# An antibody Fv against an FMN-dependent NADPH-azoreductase

The target is the FMN-dependent NADPH-azoreductase of Pseudoalteromonas: MATAKIIALAGSLRKNSFNQAVINHAAQLAQQQGGEVEVISLAELNLPMFDEDIEAQGVPSSAQQLKDKLRSADAILLASPEYNGSITAVLKNAIDWASRTEAGATPAFRNKVVALFAASPGGLGGLRGLNHVRDILSGIGALVLGDQLAIAGIHGFVNDQGELTDSATSEKIAGLTSQLIDVTSKLKS

The starting design is an antibody Fv: VH: QVQLVQSGAEVKKPGASVKVSCKASGYTDNFLRIHWVRQAPGQGLEWMGWIFPNSGLTNYAQKVQGRVTMTADTSTSTAYMDLRSLRSDDTAVYYCARLASDDDMGVWGQGTTVTVSS VL: DIVMTQTPLSLSVTPGQPASISCKSSQSLLNPLGYTYLYWYLQKPGQPPQLLIYEVSKRASGVPDRFSGSGSGTDFTLKISRVEAEDVGIYYCMQDNLVSSTFGQGTKVEIK

Modelled complex:
Amino acid sequence: MATAKIIALAGSLRKNSFNQAVINHAAQLAQQQGGEVEVISLAELNLPMFDEDIEAQGVPSSAQQLKDKLRSADAILLASPEYNGSITAVLKNAIDWASRTEAGATPAFRNKVVALFAASPGGLGGLRGLNHVRDILSGIGALVLGDQLAIAGIHGFVNDQGELTDSATSEKIAGLTSQLIDVTSKLKS
Amino acid sequence: QVQLVQSGAEVKKPGASVKVSCKASGYTDNFLRIHWVRQAPGQGLEWMGWIFPNSGLTNYAQKVQGRVTMTADTSTSTAYMDLRSLRSDDTAVYYCARLASDDDMGVWGQGTTVTVSS
Amino acid sequence: DIVMTQTPLSLSVTPGQPASISCKSSQSLLNPLGYTYLYWYLQKPGQPPQLLIYEVSKRASGVPDRFSGSGSGTDFTLKISRVEAEDVGIYYCMQDNLVSSTFGQGTKVEIK
């Protein structure tokens, strides 16, 4: 069977973000499950704010790198922090750059299988923001899994080094990553 | 509280198949695995495999690979274990279990006795 | 396959005395994420197994504090500080690495 090529990213620039901890954990589990996973750092990409005047002068190399990686991937593990009940500015900006499609090219999100994660200290775990992310990605052609994982009380599941340590939470993440790989493999066959 | 309720005892002849059911009652989380474990008379616990109910992904112990199929129906919260080509040494109590890690860890079904005799 | 080896396989204990059961794995149970998924179960006669200890040392809800678990890497121990009559049964260690699970052979604990 063809190996699922997976891009993992969190919609945060913070080094110690809870959503980065979740997506790093998900990436390791997906690798254990046989996926070929690359974690992308939005902080390292350092994308400029999307601007059509910038695009007209030449697509920034960081935006082109993101677009190329997404085009080569089969699936996406995405952790989206909730700011004001919605997607973060940095994640939306990454989507705005990567979704720009040249004439004759395949849109970067088209037919990508997406698993959505969110985590927060609050009781809903970022659930409300995931509804907005689902609408955005579905609207640009992604195949967003019906199941998703919003992790409430995340501060109680992370150690002093910012790593996820709770075994029940780890198994729930593994359940969703296994679904991503299963669906992706069936679509490739 | 989550409870796992299994189907009743079965008597089978060698070469037949058996399908044991495991119904979860109460709140269930389909991202957590259901394990199947058996115990022959006077013997220890033997892990047979697991299933993730949400995806249907499975992994089986080598000893039963090729003879076992585990499935789940999330609409009824029921897992199934189908063991084929039965032999007399398949006589055992078969358990389903949830092993995942919050205060409800260690939930086991009551066990299903399968007797294989000619 | 990870092999789990328990010692002793049988233990006769005078009531009120301590008991200790060893569980050794054929390879380290520390996963890359820093967890060790090692569990201890008690199976009383005629009953399904019951969880005592999860993640090496954490007691399950309702388990008396006379039970304690410890260890790391490949070597794990269940201790009962004072054995009582209701502690009779077969004790199993079990590892789970999210790929497979393996039980030890069991340790039968009896009252002398």

Numbering runs sequentially along each chain rather than following an antibody scheme. Binder residues carry VH or VL, and unprefixed residues belong to the target. All structures here are modelled, so every effect on binding is a prediction, not a measurement.

The site centres on a target helix spanning Ser167 to Asp182. In the starting design, VH Arg33 forms a salt bridge with Glu171, VH Phe31 rests against Lys172 and Gly175, and CDR-H2 covers the turns around Ser178. VL meets the start of this helix, the preceding loop, and a second helix bearing His25, Gln28 and Leu29. Each mutant is compared with the working design, the best one so far.

## The flanks: CDR-H2 and CDR-L1

Versus the starting design, the VH Leu57→Arg mutant is predicted to be the weaker binder. The leucine, in CDR-H2, lies against Ser178. Arginine keeps that contact, adds a hydrogen bond to the serine and reaches Asp182. These apparent gains do not explain the decline, though confining a long, charged side chain may cost more than they return. Leucine stays.

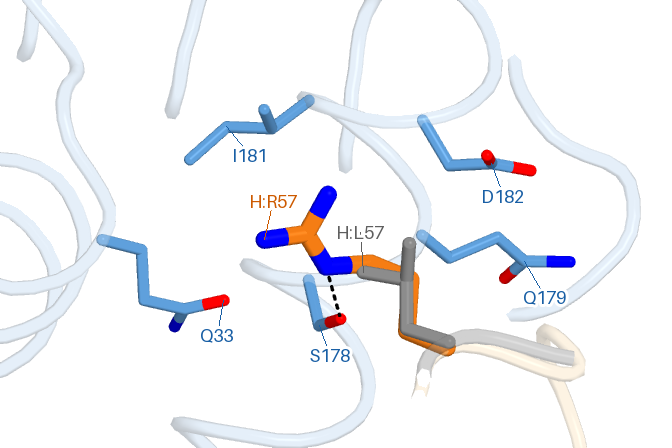
VH Leu57→Arg near Ser178 and Asp182, with the old side chain gray, the new one orange and target residues blue. Each close-up shows one of several predicted models, with close polar atoms joined by dashes; the text follows the consensus of the predictions, so the two can differ.

Given VH Ile34→Thr/VL Leu33→Phe, binding is expected to improve. VH position 34, in CDR-H1, has no steady target contact with either side chain. At VL position 33, in CDR-L1, phenylalanine meets His25, Gln28 and Leu29, just as leucine does. Elsewhere, VH Leu32 leaves Lys172, and VL Tyr35 loses its His25 contact and its hydrogen bond to the Leu164 backbone. A broad ring may fit the helix better, but this pair cannot separate the two effects. Both replacements enter the working design.

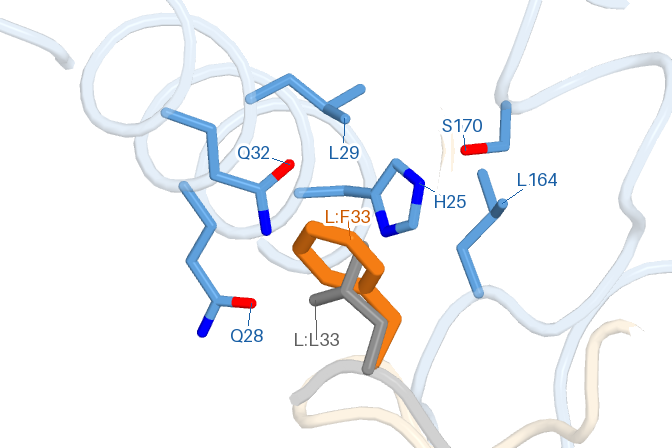
VL Leu33→Phe beside target His25, Gln28 and Leu29.

## CDR-H1 against the main helix

The next replacement is VH Phe31→His, and the predicted outcome is a large decline in binding. Phenylalanine spans Asp147, Leu149, Lys172 and Gly175, covering both the helix and the neighbouring loop and strand. With histidine, the complex cannot be modelled reliably, so its contacts are unknown. A smaller, more polar ring is plausibly a poor match for the nonpolar surface of Leu149 and Gly175.

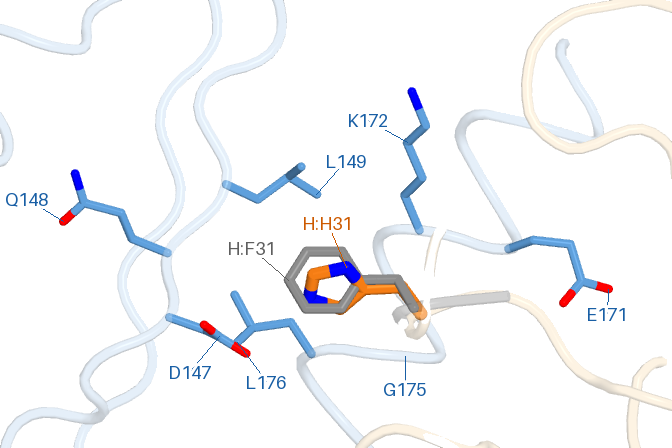
VH Phe31→His among target Asp147, Leu149, Lys172 and Gly175.

When VH Phe31→Glu is introduced instead, computed binding is greatly weakened. Of phenylalanine's partners, glutamate retains only Lys172. VH Leu32 and VH Phe52 find new contacts, but the hydrogen bonds from VH Asn54 to the Gly175 backbone and from VH Ser55 to Ser178 disappear. Together, the two mutants suggest that hydrophobic coverage matters more here than offering the lysine an opposite charge. VH Phe31 is retained.

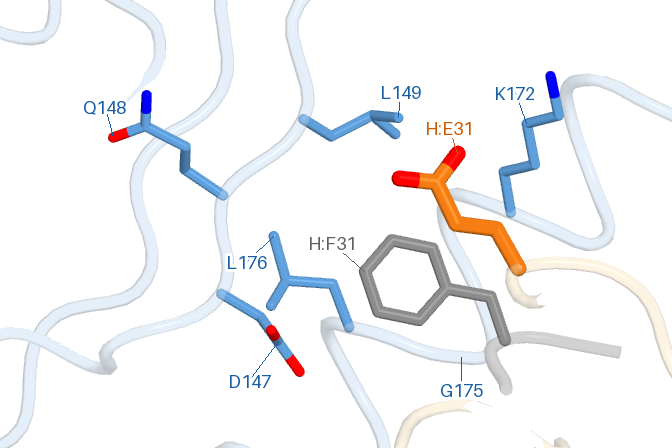
VH Phe31→Glu near target Asp147, Lys172 and Gly175.

## CDR-H3 and CDR-L1

VH Asp103→Gly appears beneficial to predicted binding. Neither residue at this CDR-H3 position touches the target steadily, so the effect is probably indirect. VH Leu99 now settles against Ala168 and Glu171, perhaps because glycine lets the loop bend differently. The gain comes even though VH Asp104 approaches the similarly charged Glu171 and VL Phe33 loses Leu29. The glycine is carried forward.

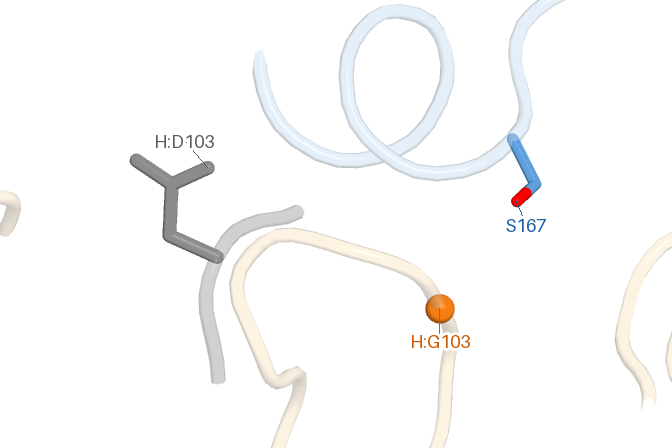
VH Asp103→Gly with target Ser167, the old binder superposed on the new pose.

Compared with this working design, the VL Phe33→Leu mutant is predicted to bind far more weakly. Leucine keeps His25 and Gln28 and even regains Leu29, yet VH Leu57 loses Gln33, and VL Leu98 loses Ser170 and Glu171. The ring may therefore help seat the whole Fv. This reversal isolates one half of the earlier double replacement and supports keeping phenylalanine, while leaving the value of VH Thr34 unknown.

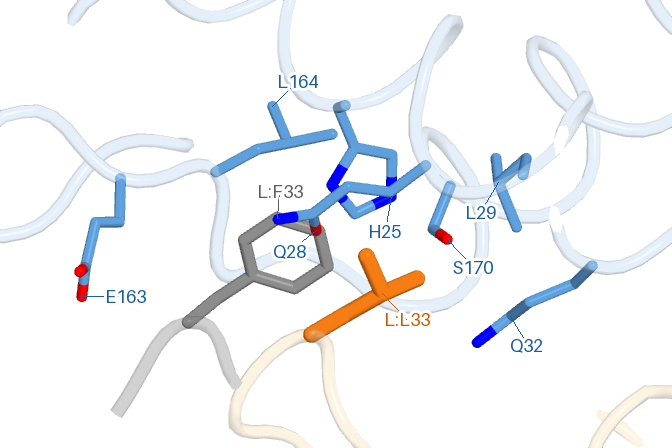
VL Phe33→Leu beside target His25, Gln28 and Leu29.

## CDR-H2 around Ser178

With VH Ser55→Lys, binding is expected to be much diminished. The serine hydrogen-bonds to Ser178 and lies against Asp182. Lysine might seem a natural partner for that aspartate, but the mutant has no dependable modelled placement. One inference is that this close approach to the helix suits a short side chain. Serine remains.

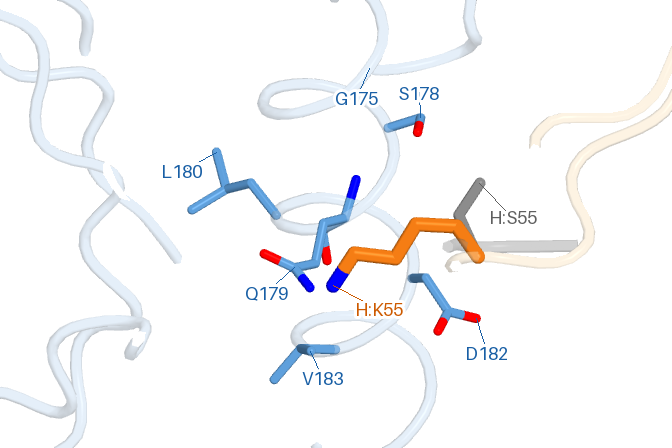
VH Ser55→Lys overlaid on the earlier design's pose, near target Ser178, Gln179 and Asp182.

The pair VH Ser55→Trp/VL Phe33→Gln brings a steep decline in predicted binding. A bulky ring replaces the serine at Ser178, while a polar amide replaces the ring against His25 and Gln28. No trustworthy pose emerges. Crowding in VH, lost packing in VL, or both could be responsible, and neither replacement is kept.

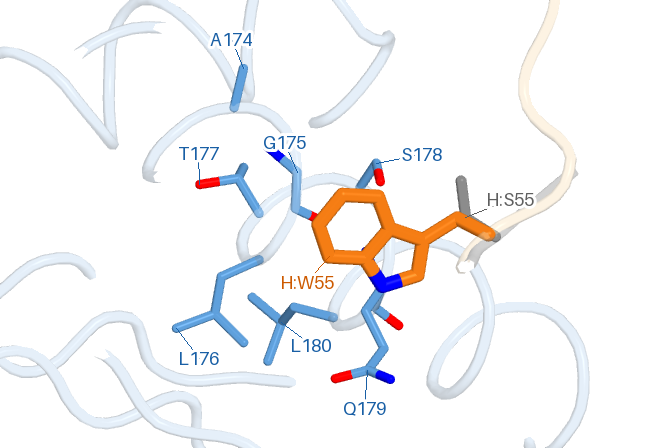
VH Ser55→Trp overlaid on the earlier design's pose, near target Gly175, Ser178 and Gln179.

When VH Leu57→Gly is introduced, modelled binding is sharply weakened. In the working design, leucine bridges Gln33 and Ser178, one on each target helix. Glycine has no side chain to span that gap, and the mutant's placement is uncertain. Since arginine also fares worse, a medium-sized hydrophobic residue seems to suit this position, and leucine stays.

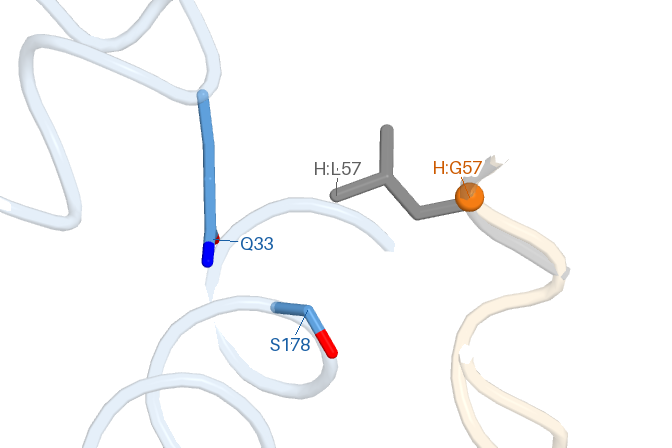
VH Leu57→Gly overlaid on the earlier design's pose, with target Gln33 and Ser178.

## Beside the target's loops

VH Asn30→Asp appears detrimental to computed binding. The asparagine, in CDR-H1, only grazes Asp147, and aspartate makes no lasting contact. The two side chains are similar in shape, so repulsion between the new negative charge and Asp147 is a reasonable explanation. The working design is unchanged.

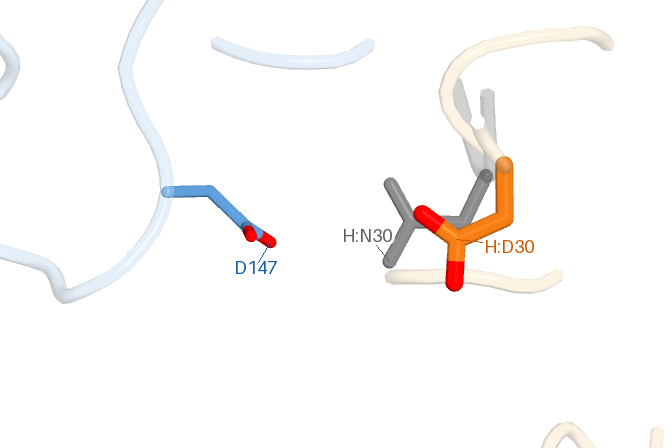
VH Asn30→Asp near target Asp147.

Versus the working design, the VL Tyr35→Gly mutant is predicted to be much the stronger binder. This CDR-L1 tyrosine leans on Leu164 and Thr165, whereas glycine merely brushes Thr165. Its neighbours gain, however: VL Phe33 recovers Leu29, and VL Tyr37 now lies against Thr165 and Ser170. Removing the ring probably lets the loop sit closer, so a side chain can touch the target and still hinder the overall fit. The glycine joins the working design.

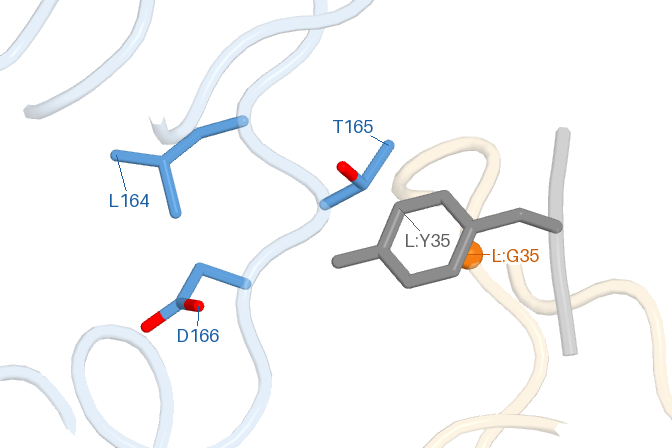
VL Tyr35→Gly beside target Leu164, Thr165 and Asp166.

## CDR-H3 and the two ends of the main helix

Given VH Met105→His, binding is expected to diminish. Neither side chain at this CDR-H3 position holds a steady target contact, so the interface offers no direct explanation. Methionine may support the loop from within the Fv, and it is retained.

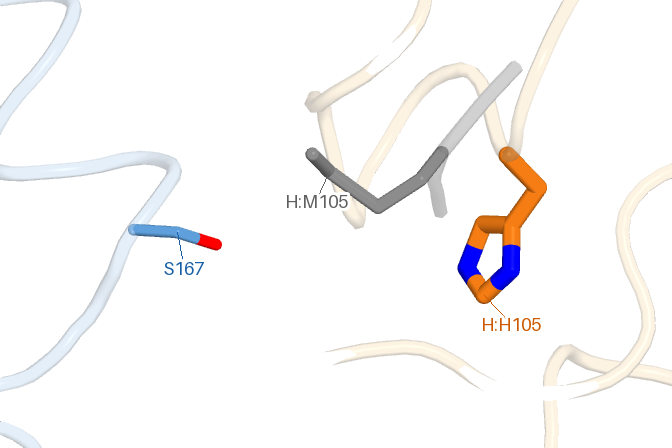
VH Met105→His with target Ser167.

For VH Ser55→Asp/VL Tyr37→Lys, the predicted outcome is a large loss of binding. VL Tyr37 hydrogen-bonds to the Thr165 backbone and also contacts Asp166, Ser167 and Ser170, a role lysine is unlikely to reproduce. Aspartate at VH position 55 would put a negative charge beside Asp182. Without a reliable pose or separate mutants, the loss cannot be assigned to either. Both are set aside.

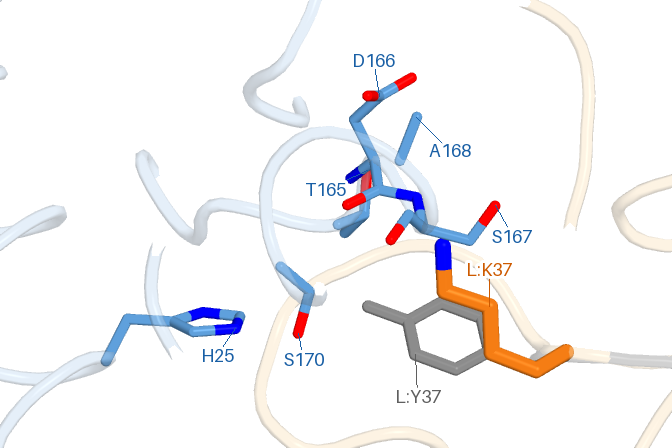
VL Tyr37→Lys overlaid on the earlier design's pose, near target Thr165, Asp166, Ser167 and Ser170.

When VH Ser55→His/VL Phe33→His is introduced, predicted binding is weakened. VH His55 trades serine's contacts with Ser178 and Asp182 for contact with Gln179 and a hydrogen bond to the Gly175 backbone, while VH Asn54 loses its own bond there. VL His33 keeps His25 and makes a backbone hydrogen bond to Gln28, but no longer packs against Gln28 or Leu29. The new bonds apparently fail to repay the losses, though each replacement's share is unresolved. Neither is adopted.

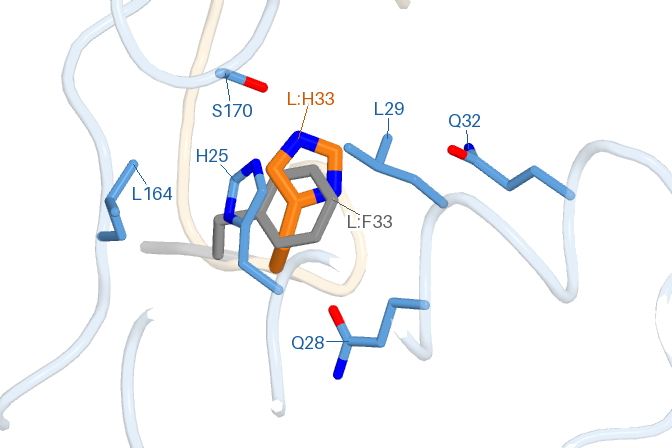
VL Phe33→His beside target His25, Gln28 and Leu29.

## The whole interface

The best design of the series carries VH Ile34→Thr/VH Asp103→Gly/VL Leu33→Phe/VL Tyr35→Gly. It is predicted to bind far better than the start, and its interface is modelled with confidence.

Its sequence is: VH: QVQLVQSGAEVKKPGASVKVSCKASGYTDNFLRTHWVRQAPGQGLEWMGWIFPNSGLTNYAQKVQGRVTMTADTSTSTAYMDLRSLRSDDTAVYYCARLASDGDMGVWGQGTTVTVSS VL: DIVMTQTPLSLSVTPGQPASISCKSSQSLLNPFGGTYLYWYLQKPGQPPQLLIYEVSKRASGVPDRFSGSGSGTDFTLKISRVEAEDVGIYYCMQDNLVSSTFGQGTKVEIK

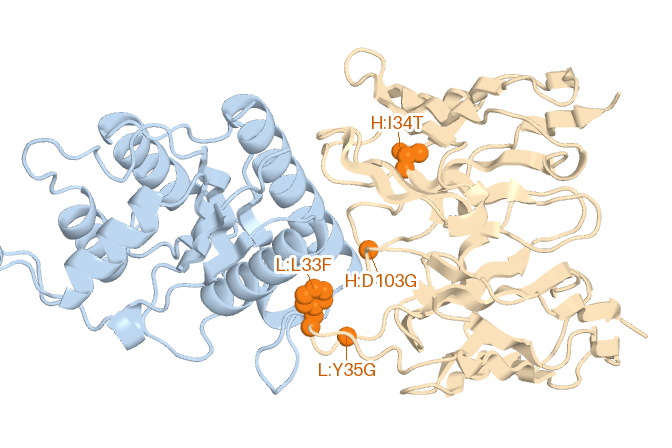
The final complex, with the target pale blue, the binder pale orange and side chains that differ from the start as orange spheres.

The predictions favor hydrophobic anchors: VH Phe31 against Lys172 and Gly175, VH Leu57 between Gln33 and Ser178, and VL Phe33 across His25, Gln28 and Leu29. Polar contacts accompany them, from VH Arg33 to Glu171, VH Asn54 to Gly175, the small VH Ser55 to Ser178, VL Tyr37 to Thr165 and VL Glu55 to Ser167, although of these only the serine is tested alone. Glycine is preferred at VL position 35 and VH position 103, apparently because it lets neighbouring residues reach the target.

The predictions disfavor polar or charged substitutes for the anchors, smaller side chains at VH position 57 or VL position 33, long or bulky ones at VH position 55, histidine at VH position 105, and added negative charge near Asp147.